# Heavy-chain variants of an antibody Fv against a putative transcriptional regulator

## The starting design

The starting design is an antibody Fv modelled against a putative transcriptional regulator from Actinomycetota. It sits on a patch of helices and loops, using the CDRs of its heavy chain (HC) rather than those of its light chain (LC). Every structure and every effect on binding reported here comes from computation, not experiment.

Target sequence: MPVRLALAKYEVPDTLRAIAEPMRWRIINALTQEMLCVCHLVDDLGASQPLVSHHIRVLKDAGLIIGTREGPWTYYSLAPGALDRVGHEIARLESVSGVSKRARRACC

Starting design: VH: QVQLVQSGAEVKKPGSSVKVSCKASGYTGGLLRLSWVRQAPGQGLEWIGGIASLFDRTNYNAKFQGRVTITVDKSTTTAYMELSSLRSEDTAVYFCARLQMAGDVKYFDVWGQGTTVTVSS VL: DIQMTQSPSSLSASVGDRVTITCKASQSIDSYLAWYQQKPGKAPKFLIYAASILQSGVPDRFSGSGSGTDFTLTISSLQPEDFATYFCQQHYGKTATFGQGTKLEIK

Numbering is sequential along each chain. In CDR-H1, HC Leu31 lies against target Gln33 and Leu36 and makes a backbone hydrogen bond to Glu34, while HC Arg33 forms salt bridges with target Glu34 and Asp44. In CDR-H2, HC Ala52 meets target Asp44, HC Leu54 covers target Ala30, and HC Phe55 rests on target Arg26 and Leu45. HC Arg57 hydrogen-bonds to the backbone of target Asp43 and touches Gly46.

In CDR-H3, HC Met101 lies along target His40 and Asp43, with a backbone hydrogen bond to the histidine. The backbone of HC Gly103 hydrogen-bonds to target His40 and Tyr75, HC Asp104 touches target Cys39, and HC Lys106 forms a salt bridge with target Asp43.

## Design 1: HC p.Arg33Asn

For the binder carrying p.Arg33Asn, the predicted association with the target is disfavored relative to the starting design, which remains the running best. Asparagine is shorter than arginine and uncharged, so it cannot reproduce the salt bridges to target Glu34 and Asp44. This is the likely cost, although the variant cannot be placed reliably on the target.

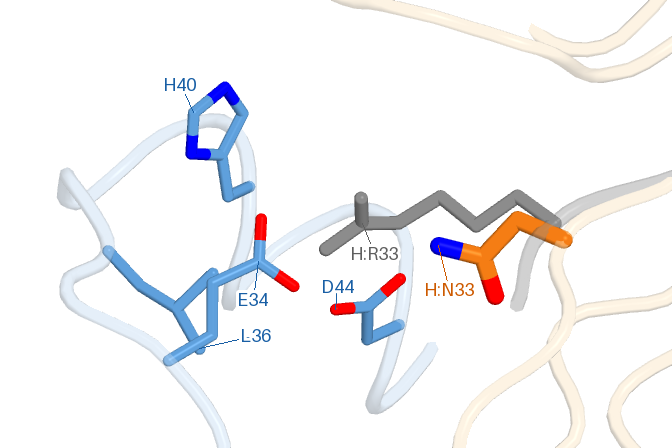
HC p.Arg33Asn laid onto the earlier pose, with the old side chain in gray, the new one in orange, and target Glu34, Leu36, His40 and Asp44 in blue. Only one of the repeated predictions is pictured each time, with dashes for its possible hydrogen bonds; the description keeps to bonds found in a majority of the models.

## Design 2: HC p.Arg33Leu/p.Leu54Thr

With p.Arg33Leu/p.Leu54Thr, predicted binding weakens. Leucine offers no charge to target Glu34 and Asp44, and threonine brings a shorter, more polar side chain to the position that covers target Ala30. The binding pose is uncertain, and the effects of the mutations cannot be separated.

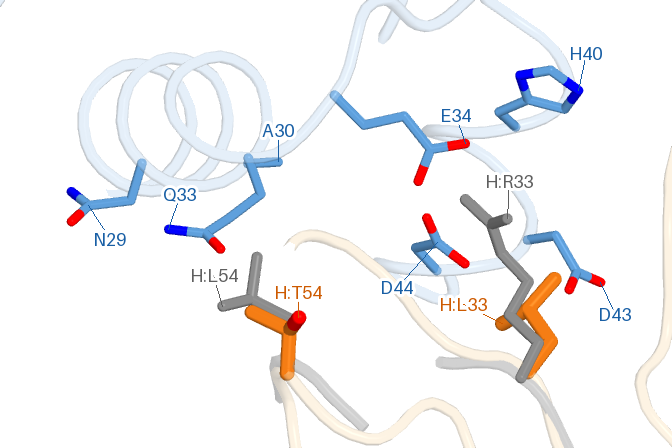
HC p.Arg33Leu/p.Leu54Thr laid onto the earlier pose, near target Ala30, Glu34 and Asp44.

## Design 3: HC p.Met101Leu

The computed outcome of p.Met101Leu is a loss in binding to the target. Flexible, unbranched methionine follows the surface of target His40 and Asp43. Leucine is also hydrophobic, but its branch may fit less well, an inference made without a dependable model of the new complex.

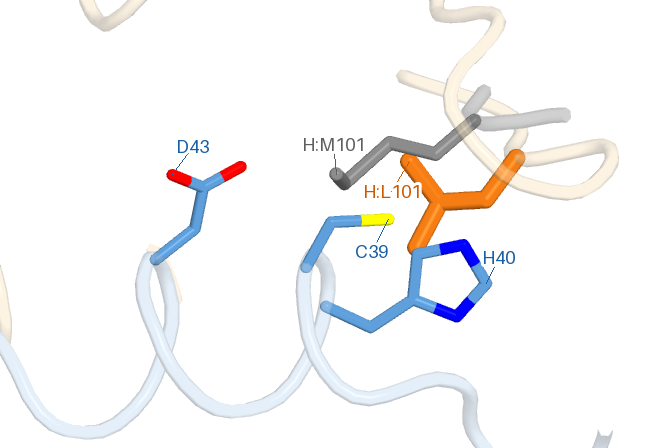
HC p.Met101Leu beside target Cys39, His40 and Asp43.

## Design 4: HC p.Asp104Pro

For the binder carrying p.Asp104Pro, the predicted association is favored over that of the running best. Proline keeps the contact with target Cys39 and adds one with Trp73, although HC Met101 loses its backbone hydrogen bond to target His40. A nonpolar ring probably suits cysteine and tryptophan better than a carboxylate does, and it may also stiffen the loop. The mutation is carried forward.

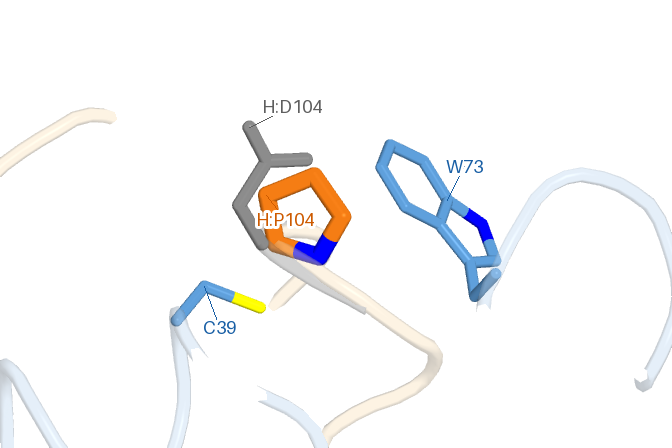
HC p.Asp104Pro beside target Cys39 and Trp73.

## Design 5: HC p.Leu31Met/p.Arg33Ala

With p.Leu31Met/p.Arg33Ala, modelled binding weakens sharply. In the running best, HC Leu31 rests on target Gln33 and Glu34, and HC Arg33 pairs with target Glu34 and Asp44. Alanine cannot supply those salt bridges, in keeping with the earlier losses at that position. No trustworthy pose emerges, and methionine's share of the effect is unknown.

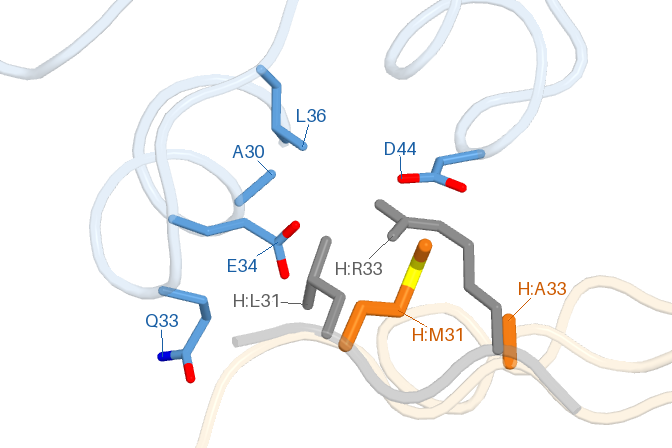
HC p.Leu31Met/p.Arg33Ala near target Gln33, Glu34 and Asp44.

## Design 6: HC p.Leu54Gly

The predicted outcome of p.Leu54Gly is a loss in binding. Glycine gives up leucine's contact with target Ala30 and makes no persistent contact of its own. HC Leu31 also stops packing against target Gln33 and Glu34, suggesting that HC Leu54 helps seat the neighboring loop.

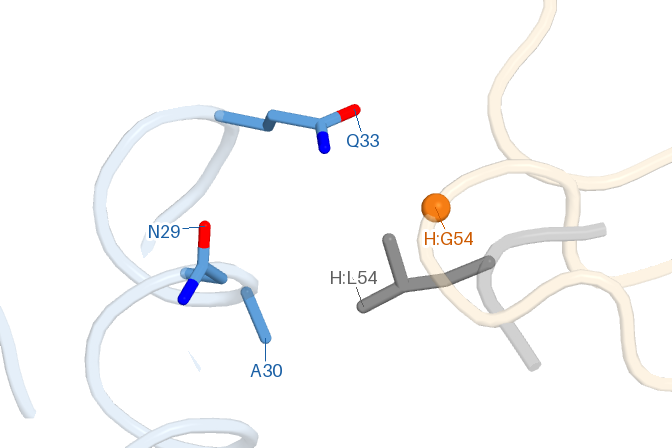
HC p.Leu54Gly beside target Asn29, Ala30 and Gln33.

## Design 7: HC p.Ala52Ile/p.Gly103Ser

For the binder carrying p.Ala52Ile/p.Gly103Ser, the computed association is strongly disfavored relative to the running best. HC Ala52 only grazes target Asp44, whereas HC Gly103 approaches target His40 and Tyr75 closely enough for backbone hydrogen bonding. Added bulk could interfere at either site, but the pose is unresolved and neither mutation can be singled out.

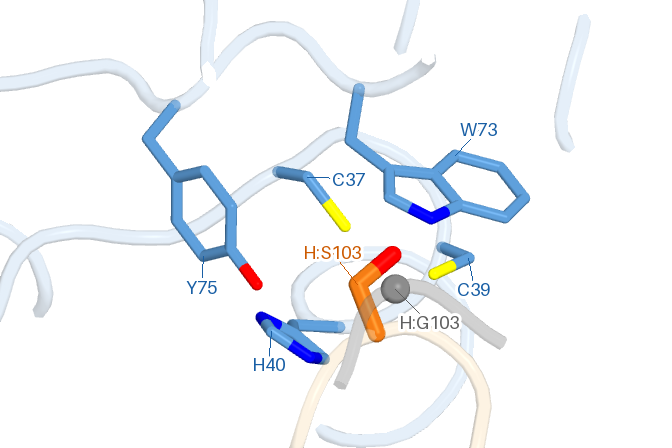
HC p.Gly103Ser near target Cys37, His40, Trp73 and Tyr75.

## Design 8: HC p.Arg57Trp/p.Met101Lys

With p.Arg57Trp/p.Met101Lys, binding is expected to weaken greatly. A rigid indole replaces the flexible arginine lying on target Gly46, and a charged amine enters where methionine covers target His40. Crowding or burial of charge could each contribute, though no reliable pose is available to distinguish them.

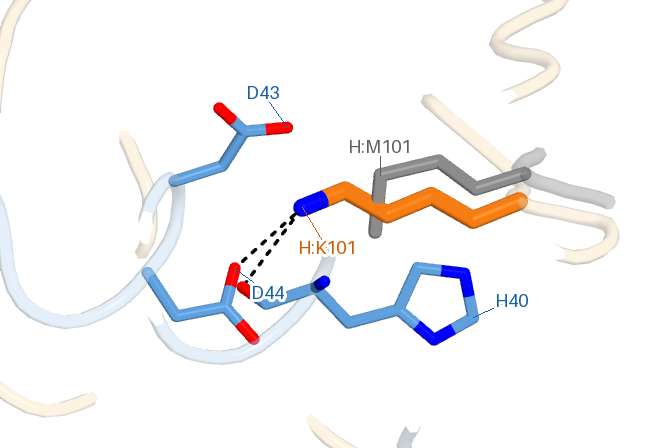
HC p.Met101Lys near target His40, Asp43 and Asp44.

## Design 9: HC p.Leu31Asn

The predicted outcome of p.Leu31Asn is a gain in binding. Leucine's packing against target Gln33 and Glu34 and its backbone hydrogen bond to Glu34 give way to a hydrogen bond with target Asp44. HC Gly30 also gains a backbone hydrogen bond to target Gln33. A small amide donor appears to suit this polar, acidic patch better than a hydrocarbon does. The mutation joins p.Asp104Pro in the running best.

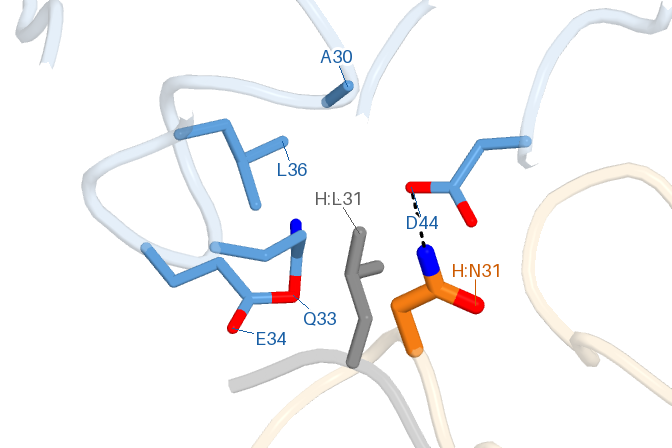
HC p.Leu31Asn near target Gln33, Glu34 and Asp44.

## Design 10: HC p.Asn31Arg

For the binder carrying p.Asn31Arg, the modelled association is disfavored relative to the running best. Arginine leans on target Gln33 and forfeits the hydrogen bond to target Asp44. Despite the acidic surroundings, placement of the donor seems to matter more here than positive charge.

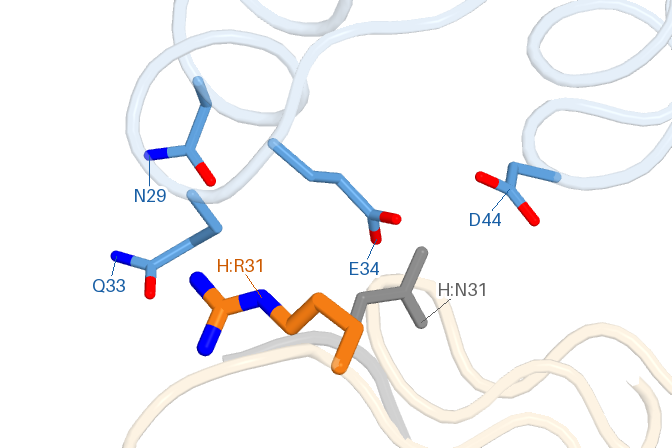
HC p.Asn31Arg near target Asn29, Gln33, Glu34 and Asp44.

## Design 11: HC p.Gly103Leu

With p.Gly103Leu, predicted binding weakens markedly. Leucine touches target Cys37, Cys39, His40 and Trp73 and makes a backbone hydrogen bond to Trp73, but glycine's backbone bonds to target His40 and Tyr75 disappear. The side chain probably displaces the loop from its close approach, and the added packing does not compensate.

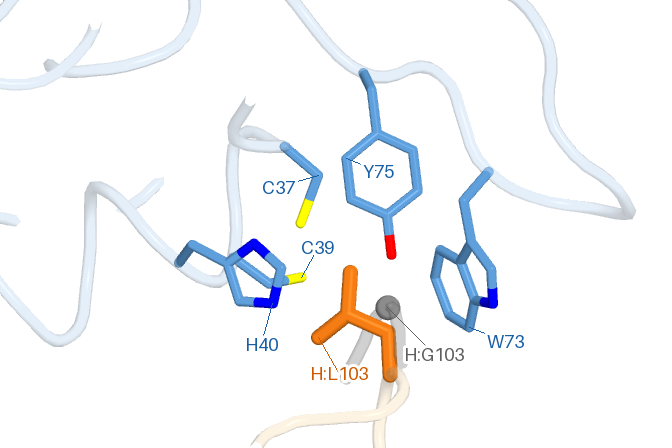
HC p.Gly103Leu among target Cys37, Cys39, His40, Trp73 and Tyr75.

## Design 12: HC p.Phe55Gln

The computed outcome of p.Phe55Gln is a large loss in binding. Phenylalanine lays its ring against target Arg26 and Leu45, whereas glutamine hydrogen-bonds to Arg26 and touches Asp44 and Leu45. The new polar bond, which must compete with water, seems a poor exchange for a broad aromatic face.

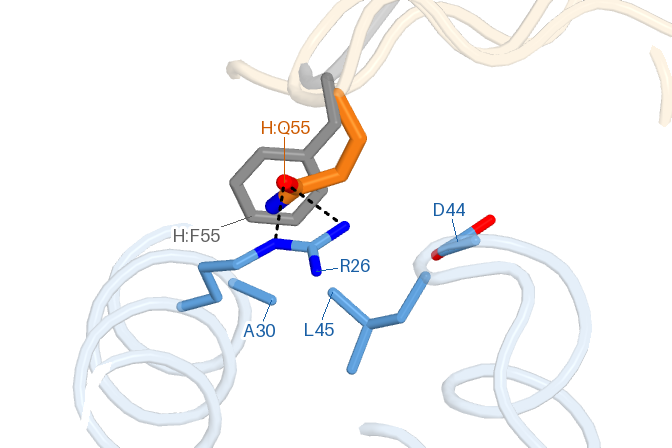
HC p.Phe55Gln near target Arg26, Asp44 and Leu45.

## Design 13: HC p.Pro104Met

For the binder carrying p.Pro104Met, the predicted association is less favorable than for the running best. Like the original aspartate, methionine reaches target Cys39 but misses Trp73. Nonpolar character alone therefore appears insufficient, which points to proline's shape or its restraint of the backbone.

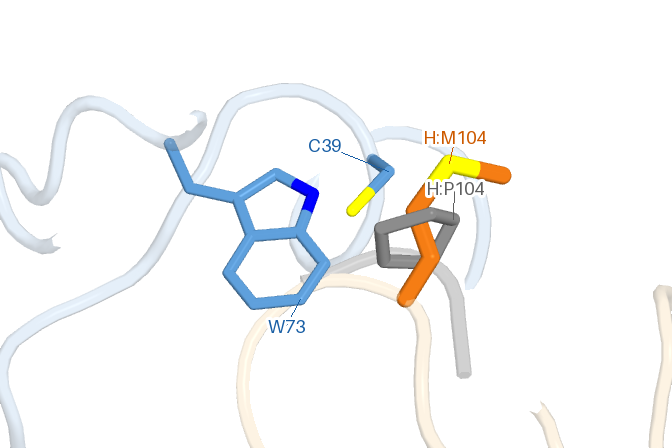
HC p.Pro104Met beside target Cys39 and Trp73.

## Design 14: HC p.Gly103Val

With p.Gly103Val, modelled binding weakens severely. Valine contacts target Cys37, His40, Trp73 and Tyr75, yet the backbone hydrogen bonds to His40 and Tyr75 are again absent. Although smaller than leucine, it apparently still leaves too little room for the backbone arrangement that glycine adopts.

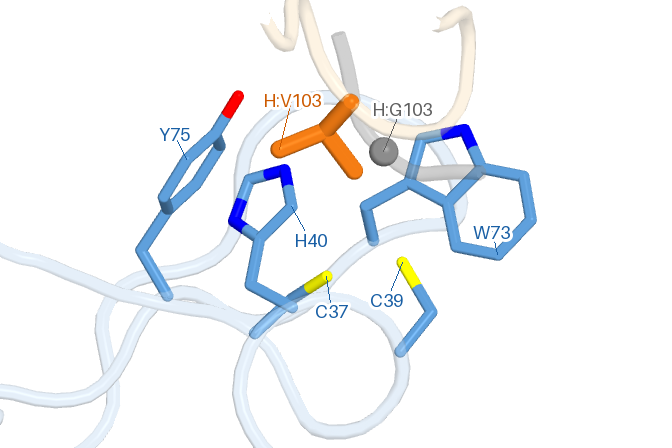
HC p.Gly103Val among target Cys37, His40, Trp73 and Tyr75.

## Design 15: HC p.Asn31Leu/p.Phe55Tyr

The expected outcome of p.Asn31Leu/p.Phe55Tyr is a large loss in binding. HC Leu31 recovers its contacts with target Gln33 and Glu34 at the expense of the hydrogen bond to Asp44, while HC Tyr55 retains the packing against target Arg26 and Leu45. The backbone of HC Gly30 now bonds to the backbone of target Gln33, HC Arg57 reaches target Leu45, and HC Val105 reaches target Trp73.

Undoing the gain of Design 9 plausibly accounts for part of the loss. The tyrosine hydroxyl may add a penalty, but the contacts do not explain the size of the drop.

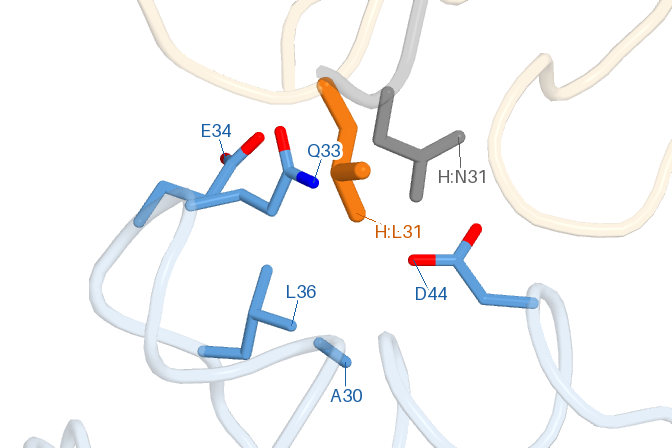
HC p.Asn31Leu near target Gln33, Glu34 and Asp44.

## Design 16: HC p.Lys106Gln

For the binder carrying p.Lys106Gln, the computed association is disfavored relative to the running best. The salt bridge to target Asp43 is lost, and neutral glutamine finds no lasting partner on the target. Lysine's charge and reach probably both matter.

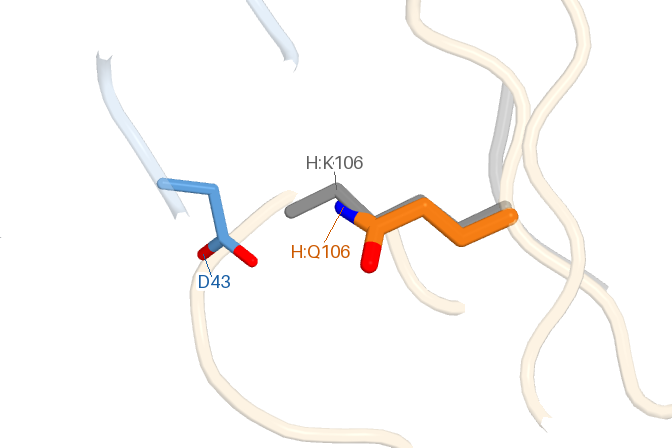
HC p.Lys106Gln beside target Asp43.

## Design 17: HC p.Ala52His/p.Arg57Val

With p.Ala52His/p.Arg57Val, predicted binding improves. Where alanine only brushes target Asp44, histidine fits against Asp43 and Asp44 and hydrogen-bonds to the latter. At HC position 57, arginine's contacts with target Asp44 and Gly46 give way to valine's with Leu45 and Gly46. Matching a donor to the acid and a hydrocarbon to the leucine is a plausible explanation, though neither mutation is tested alone. Both are carried forward.

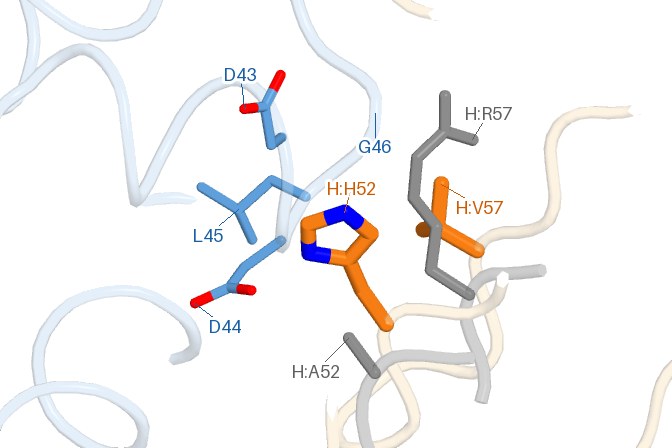
HC p.Ala52His/p.Arg57Val near target Asp43, Asp44, Leu45 and Gly46.

## The final design: HC p.Leu31Asn/p.Ala52His/p.Arg57Val/p.Asp104Pro

Design 17 is the best overall, with a confidently modelled interface and far better predicted binding than the starting design. Its LC is unchanged.

Final design: VH: QVQLVQSGAEVKKPGSSVKVSCKASGYTGGNLRLSWVRQAPGQGLEWIGGIHSLFDVTNYNAKFQGRVTITVDKSTTTAYMELSSLRSEDTAVYFCARLQMAGPVKYFDVWGQGTTVTVSS VL: DIQMTQSPSSLSASVGDRVTITCKASQSIDSYLAWYQQKPGKAPKFLIYAASILQSGVPDRFSGSGSGTDFTLTISSLQPEDFATYFCQQHYGKTATFGQGTKLEIK

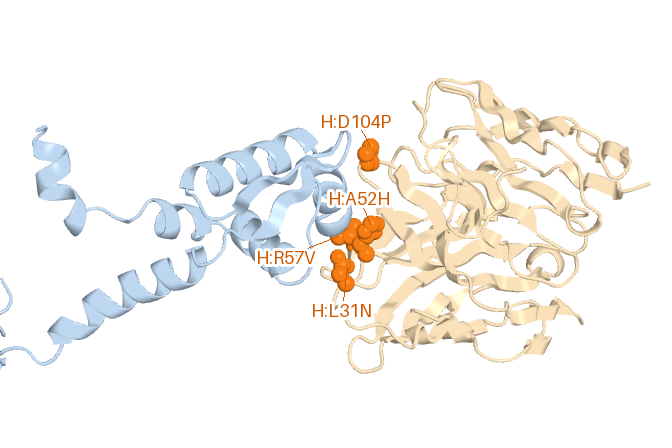
The whole final complex, with the target in pale blue, the binder in pale orange, and the side chains that differ from the start as orange spheres.

## What the target wants from a binder

The predictions favor well-placed cations and hydrogen-bond donors around the target's acidic residues. HC Arg33 pairs with target Glu34 and Asp44, HC Lys106 pairs with target Asp43, and HC Asn31 and His52 hydrogen-bond to target Asp44.

Around this polar center they favor nonpolar side chains of particular shapes: HC Leu54 on target Ala30, the ring of HC Phe55 on target Arg26 and Leu45, unbranched HC Met101 on target His40, and HC Pro104 on target Cys39 and Trp73. Compact HC Val57, on target Leu45 and Gly46, is supported only as a pair with HC His52. HC position 103 is best left as glycine, whose backbone reaches target His40 and Tyr75.

The predictions disfavor removing the charge at HC 33 or 106, stripping the side chain from HC 54, replacing the ring at HC 55 with an amide, or adding bulk at HC 103, even when that bulk touches more of the target.